Engineer: What is the target, and which part of it does the binder cover?

Analyst: It is a BrnT family toxin from Burkholderiales, possibly a single domain of the protein. The binder, a nanobody, covers a largely hydrophobic patch formed by a helix near the C-terminus, the tail after it, and neighbouring strands and loops.

Engineer: Here is the target sequence: MPIWDEPKRRENIRKHGYDFPGCERIFDGPVWVYEDKRVAYGELRLCAVGWFQGQVMHMTYTEREDDFQVISLREAEKYEVSKFFQEVPY

And here is the starting nanobody: QVQLVESGGGLVQAGGSLRLSCAASGSIDSILFMGWYRQAPGKERELVAAIMIRDGDAYYADSVKGRFTISRDNAKNTVYLQMNSLKPEDTAVYYCAAFAEGASGFYWGQGTQVTVSS

Predicted complex (target, then binder):
């Protein structure tokens, strides 16, 4: 189940135009997951590039026990879409 | 569900050209992208080109940029791969791929062989 900080959710809507509820559906289809190299000490951040709402989306998150914490959700940039097509397992 | 049928493969000399076609049928209204992957013997399947259905944006592997062009027939659910300036390293089985909204993975064609002789 996705969890989030409410200030982060409001910021994401303001900046990117996307809300967090339903974001877990990005994992229902082909997805490319990689480690965010800007990870703070002691905290592993991951990025998922996959399909959400008919578009290739980019989600930054961190794993919790049975949940994941969503940090940002936006449309993928062109270079990220290109990497998604190269990296997605078949 | 979606069915993909490739055609246009064959044997060609280096420097030559081929045009691949992939026709989609079935539940085609939900297709979000179509494209081409290839697999040479002993290698993993790799991207060649993809086209997003909604906006027509195309994506290419670096190894084929400037030589290959993906396009879509506006009246058909068919994509084409125009392959120019072919090299022996382009030798592979070429697979058409598609993704439809709600699917758990890609749909694949049976593949068409492209062989480029020196």
């Amino acid at each position: 189940m996705p969890i989030w900080d409410e200030p982060k959710r409001r910021e994401n809507i303001r900046k990117h135009g996307y809300d967090f509820p339903g974001c877990e559906r990005i994992f229902d289809g082909p997805v490319w997951v990689y480690e965010d190299k800007r990870v703070a000490y002691g905290e592993l951040r991951l990025c998922a590039v996959g399909w959400f709402q008919g578009q290739v989306m980019h989600m930054t998150y961190t794993e919790r026990e049975d949940d994941f914490q969503v940090i940002s959700l936006r449309e993928a940039e062109k270079y990220e879409v290109s990497k998604f097509f190269q990296e997605v397992p078949y | 569900q979606v069915q993909l049928v490739e055609s246009g493969g064959g044997l060609v000399q280096a420097g030559g050209s081929l045009r691949l076609s992939c026709a989609a049928s079935g539940s085609i209204d939900s297709i979000l992208f179509m494209g081409w992957y290839r697999q040479a013997p002993g290698k993993e399947r790799e991207l060649v080109a993809a086209i997003m259905i909604r906006d027509g944006d195309a994506y290419y592997a670096d190894s084929v940029k400037g030589r290959f062009t993906i396009s879509r027939d506006n009246a058909k659910n068919t994509v084409y791969l125009q392959m120019n300036s072919l090299k022996p390293e382009d030798t592979a089985v070429y697979y058409c791929a598609a993704f439809a909204e709600g699917a758990s993975g890609f749909y694949w064609g049976q593949g068409t062989q492209v062989t480029v002789s020196s």

How do they meet?

Analyst: Numbering runs sequentially along each chain, with no antibody scheme. The nanobody's CDRs gather around the target's Trp51, Phe85 and Pro30, while its framework reaches the tail, and its Tyr37 hydrogen-bonds to the backbone of Phe85. Every structure and binding effect here, however believable, is computed and not measured. Each mutant is compared with the template, meaning the best design up to that point.

Engineer: Take Phe99Tyr, in CDR3. The phenylalanine lies against the target's Pro30 and Trp51. What does adding a hydroxyl do?

Analyst: The mutant ranks worse. The nanobody adopts a different pose, with Tyr99 against the target's Val88. The hydroxyl may be awkward to accommodate in this template, though the rearrangement makes the cause hard to isolate.

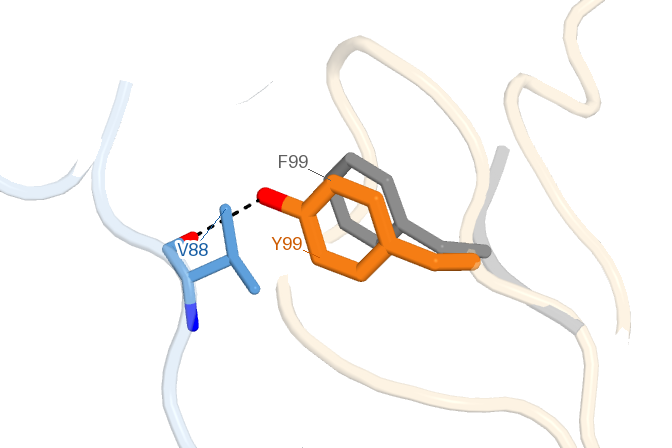
Phe99Tyr near the target's Val88, with the old binder laid onto the new pose, the old side chain in gray, the new one in orange and target residues in blue. Each close-up shows one of several predicted models, with close polar atoms joined by dashes; some don't hold up in repeat predictions, and the text doesn't count them.

Engineer: What about Ala50Arg? That CDR2 alanine touches the target's Phe85.

Analyst: It is expected to reduce affinity sharply, and no reliable binding arrangement emerges. A long, charged side chain probably cannot fit where a methyl group meets an aromatic ring.

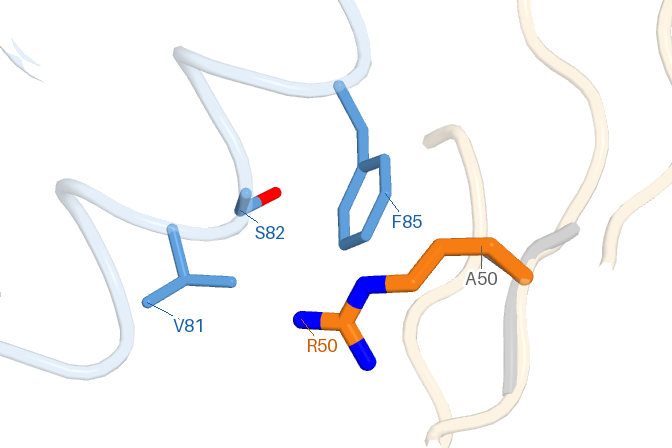
Ala50Arg laid onto the earlier design's pose, beside the target's Val81, Ser82 and Phe85.

Engineer: Glu101 in CDR3 only grazes the target's Gly54. How does Glu101Tyr fare?

Analyst: It ranks worse. The pose changes, and the tyrosine finds no consistent partner on the target. The contacts do not explain the loss.

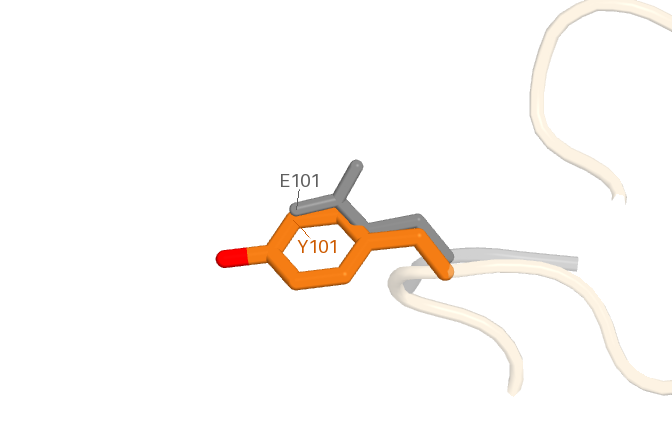
Glu101Tyr with the old binder laid onto the new pose and no target residue near enough to draw.

Engineer: Tyr59 in CDR2 lies along the target's helix, against Lys78, Val81, Ser82 and Phe85. What happens with Tyr59Glu?

Analyst: That mutant ranks far worse, and its placement becomes uncertain. Glutamate could in principle pair with Lys78, but it gives up a broad ring and brings charge near Val81 and Phe85, which likely costs much more.

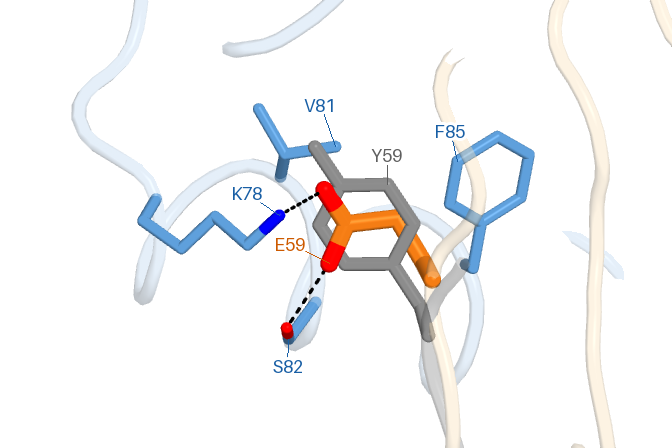
Tyr59Glu with the target's Lys78, Val81, Ser82 and Phe85.

Engineer: In CDR1, Phe33 touches the target's Trp51 and Phe85. What does Phe33Gly do?

Analyst: Predicted affinity is essentially unchanged, so the template stays. Gly33 makes no lasting contact, while the nanobody's Phe99 gains the target's Phe85 and loses Pro30. The ring at 33 seems dispensable, perhaps because a neighbour can partly cover for it.

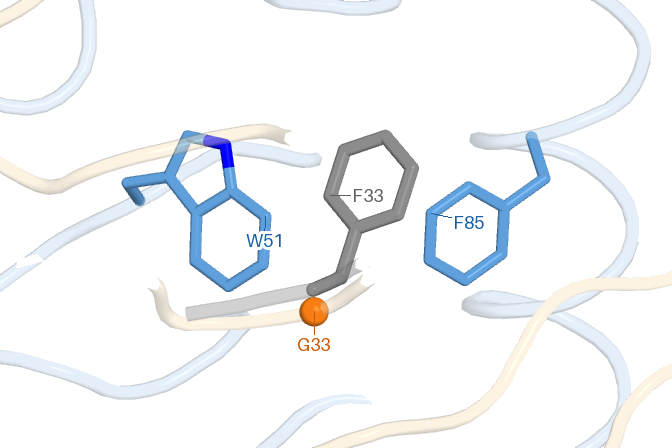
Phe33Gly with the target's Trp51 and Phe85.

Engineer: And Phe33Tyr, against that same aromatic pair?

Analyst: It is expected to reduce affinity. Tyrosine still touches both, but the pose shifts. The nanobody's Leu32, Leu47 and Tyr59 lose the target's Gly54, Gln86 and Ser82, respectively. The spot may be too crowded for a larger side chain.

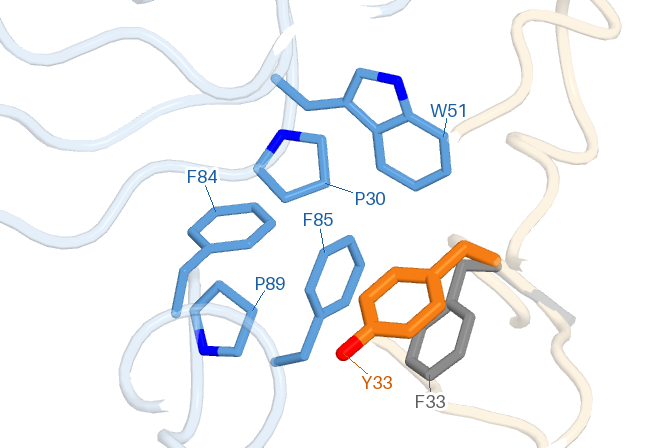
Phe33Tyr with the old binder laid onto the new pose, among the target's Pro30, Trp51, Phe84, Phe85 and Pro89.

Engineer: How about Ala58Ser? This CDR2 alanine just brushes the target's Lys78.

Analyst: It ranks about level with the template and is not kept. Serine brushes Lys78 just as lightly, so the position is probably too peripheral for a hydroxyl to matter.

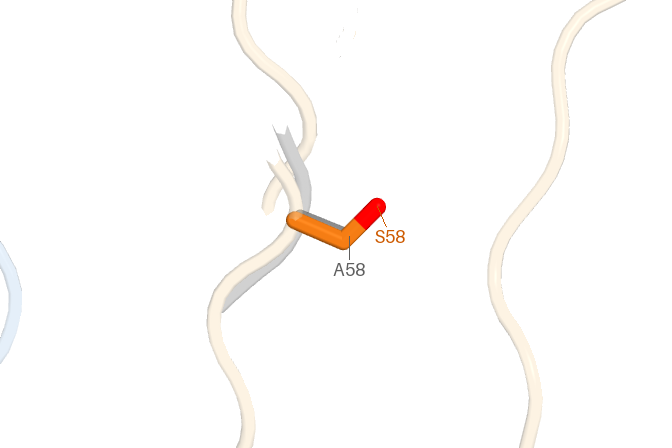
Ala58Ser, with no target residue near enough to draw.

Engineer: Gly105 in CDR3 makes glancing contact with the target's Pro30. What comes of Gly105Pro?

Analyst: A large drop in affinity is expected, with no dependable model of the complex. Since the original contact is so slight, the backbone is the likelier cause: proline forbids many conformations that glycine allows and may distort the loop.

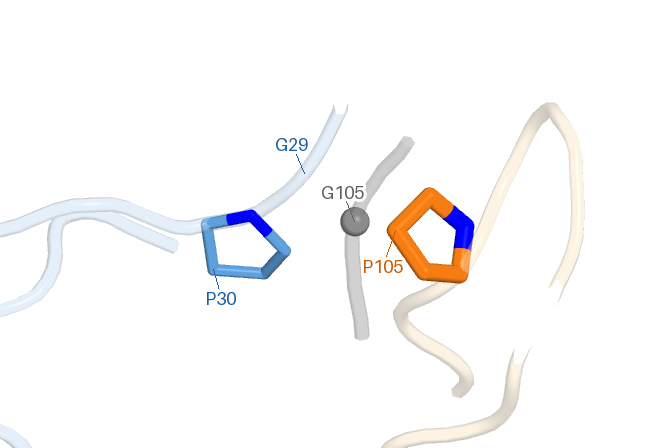
Gly105Pro laid onto the earlier design's pose, near the target's Gly29 and Pro30.

Engineer: Leu32 in CDR1 rests against the target's Trp51 and Gly54. What about Leu32Phe?

Analyst: The mutant ranks worse. In a different pose, Phe32 meets the target's Gly29 and Pro30 instead. The rigid ring may not fit the place that leucine occupies.

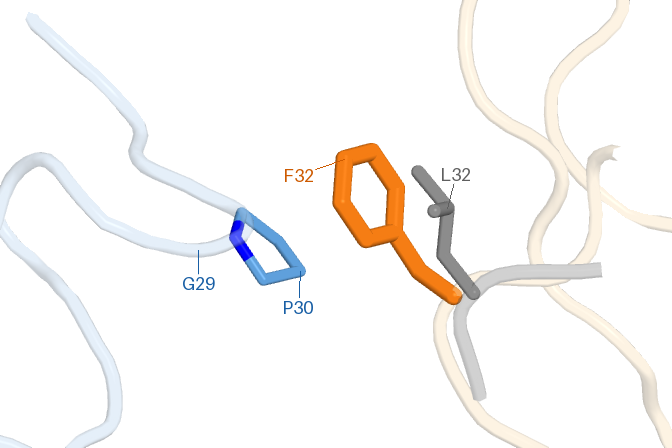
Leu32Phe with the old binder laid onto the new pose, beside the target's Gly29 and Pro30.

Engineer: Back to Phe33, with its contacts to the target's Trp51 and Phe85. How does Phe33Asp do?

Analyst: It ranks far worse, and the nanobody cannot be placed with confidence. Because glycine is tolerated, losing the ring is unlikely to be the cause. Burying a carboxylate against aromatic side chains is the more plausible one.

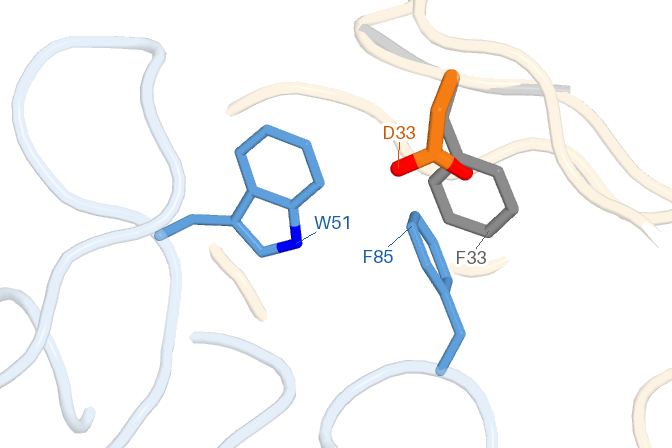
Phe33Asp laid onto the earlier design's pose, with the target's Trp51 and Phe85.

Engineer: Met52 in CDR2 also touches the target's Trp51 and Phe85. What does Met52Ile give?

Analyst: This swap is expected to enhance affinity, and the mutant becomes the template. Isoleucine keeps the same partners, so the contacts alone do not explain the gain. Its branched, less flexible side chain may offer a similar nonpolar surface with less motion to lose on binding.

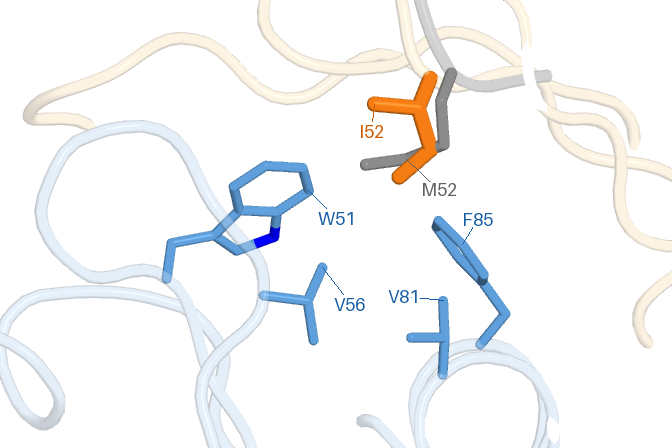
Met52Ile with the target's Trp51, Val56, Val81 and Phe85.

Engineer: With Ile52 in place, consider Phe33Ala. The phenylalanine still meets the target's Trp51 and Phe85.

Analyst: It ranks better and is carried forward. Alanine reaches both rings. In the framework, Tyr37 and Trp108 gain the target's Pro89, while Trp108 leaves Tyr90. A methyl may relieve crowding while keeping contact that glycine lacks, although the glycine mutant has Met52, so that comparison is imperfect.

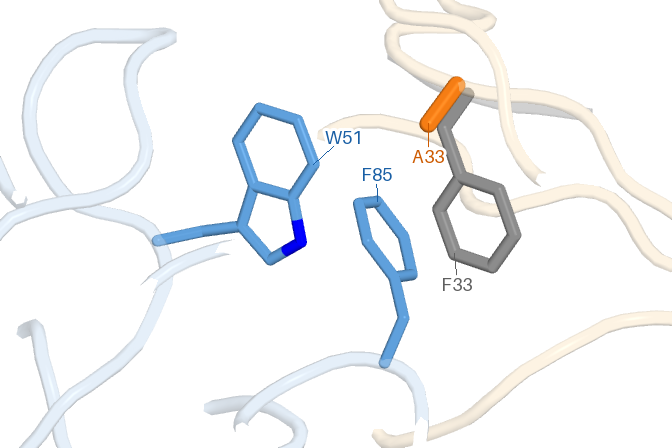
Phe33Ala with the target's Trp51 and Phe85.

Engineer: What about Tyr59Thr on this template? Tyr59 still spans the target's Lys78, Val81, Ser82 and Phe85.

Analyst: The swap is expected to reduce affinity. Threonine retains only Ser82. Together with the glutamate result, that suggests the helix needs the ring's reach and breadth, and that being uncharged is not enough.

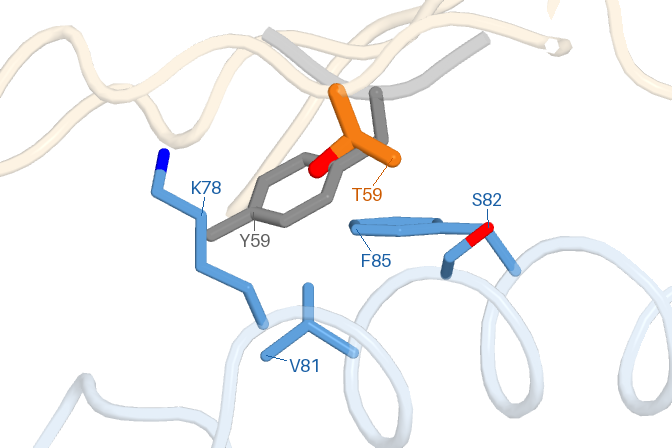
Tyr59Thr with the target's Lys78, Val81, Ser82 and Phe85.

Engineer: In the current template, Phe106 in CDR3 touches just the target's Pro30. How does Phe106Ile fare?

Analyst: It ranks better, so Ile106 joins Ala33 and Ile52 in the template. Isoleucine contacts the target's Pro30, Val88 and Pro89, and in CDR2 the nanobody's Arg54 gains a hydrogen bond to the target's Gln55. A compact, branched side chain probably nests among the prolines and valine more easily than a flat ring.

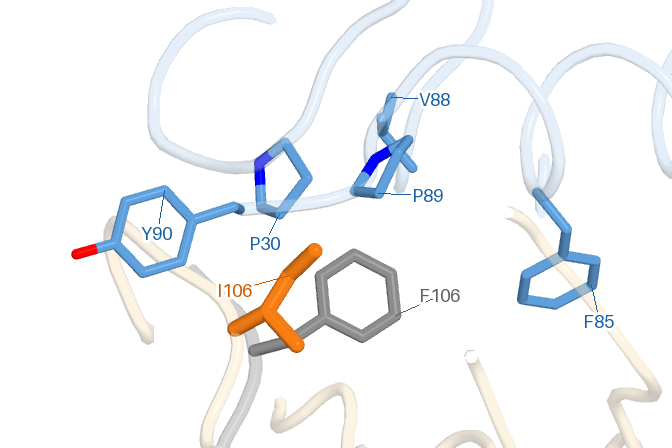
Phe106Ile with the target's Pro30, Phe85, Val88, Pro89 and Tyr90.

Engineer: Phe99 now sits among the target's Pro30, Trp51, Phe84, Phe85 and Val88. What does Phe99Arg do?

Analyst: It is expected to reduce affinity greatly. The pose shifts, and arginine keeps Pro30 and Trp51 and reaches Tyr90, hydrogen-bonding to its backbone, but leaves the rest. The nanobody's Leu32 loses Gly54, Ala33 loses Phe85, and Arg54 loses its bond to Gln55. The new bond apparently cannot repay putting a charge into a hydrophobic pocket.

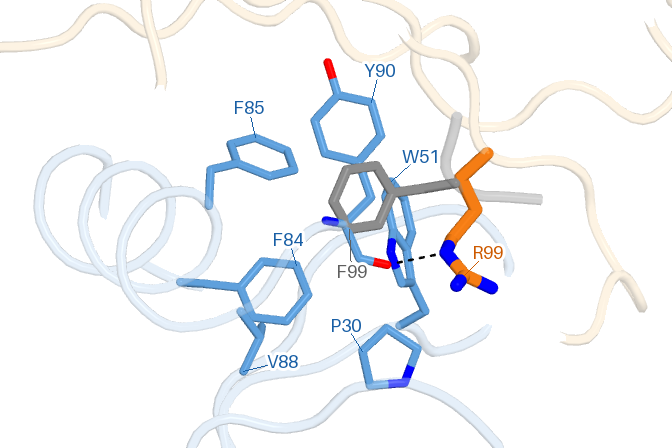
Phe99Arg with the target's Pro30, Trp51, Phe84, Phe85, Val88 and Tyr90.

Engineer: And Phe99Tyr again, now that the phenylalanine occupies that pocket?

Analyst: This time it ranks about the same, and the template keeps Phe99. Tyrosine holds all the same partners, though the bond from the nanobody's Arg54 to the target's Gln55 disappears. The intervening swaps may make the hydroxyl easier to accommodate, so a swap's effect can depend on its template.

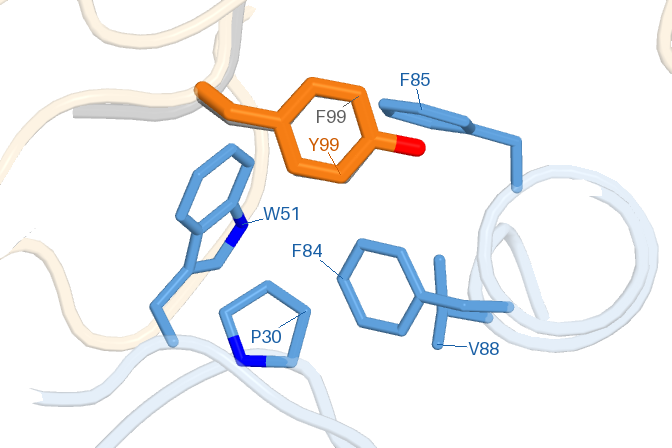
Phe99Tyr with the target's Pro30, Trp51, Phe84, Phe85 and Val88.

Engineer: Which design comes out best overall?

Analyst: Phe33Ala + Met52Ile + Phe106Ile. It ranks far better than the starting nanobody, and its predicted interface is confident. Its sequence is: QVQLVESGGGLVQAGGSLRLSCAASGSIDSILAMGWYRQAPGKERELVAAIIIRDGDAYYADSVKGRFTISRDNAKNTVYLQMNSLKPEDTAVYYCAAFAEGASGIYWGQGTQVTVSS

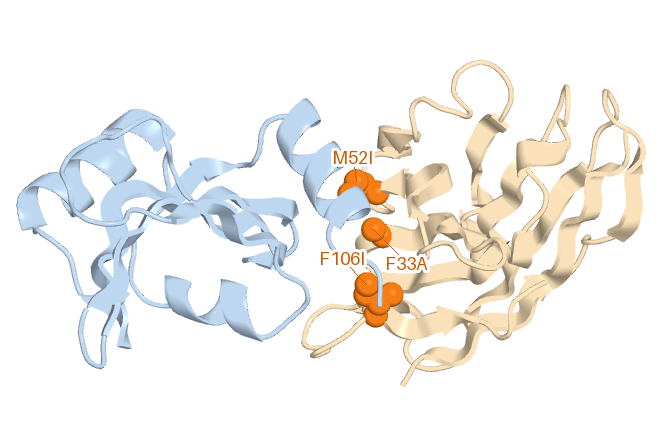
The whole final complex, with the target in pale blue, the binder in pale orange and the side chains of Phe33Ala + Met52Ile + Phe106Ile as orange spheres.

Engineer: So what does this target want from a binder?

Analyst: The predictions favor closely fitted, nonpolar side chains around the target's Trp51 and Phe85. On the nanobody, that means small alanines at 33 and 50, leucine at 32, and isoleucine at 52, which in the final model rests on Phe85. Isoleucine also suits 106, against the target's Pro30, Val88 and Pro89. Aromatic rings are favored at 99, filling the pocket, and at 59, covering the helix.

The model also has the nanobody's Tyr37 and Arg54 supplying hydrogen bonds, with Leu47 against the target's Phe85 and Gln86 and Trp108 against Pro89, though no swap tests those positions.

The predictions argue most strongly against the charged side chains tried at the nanobody's 33, 50, 59 and 99, and against proline at 105. They also disfavor a short side chain at 59 and extra bulk at 32, 33 or 101. On this surface, fit appears to matter more than size.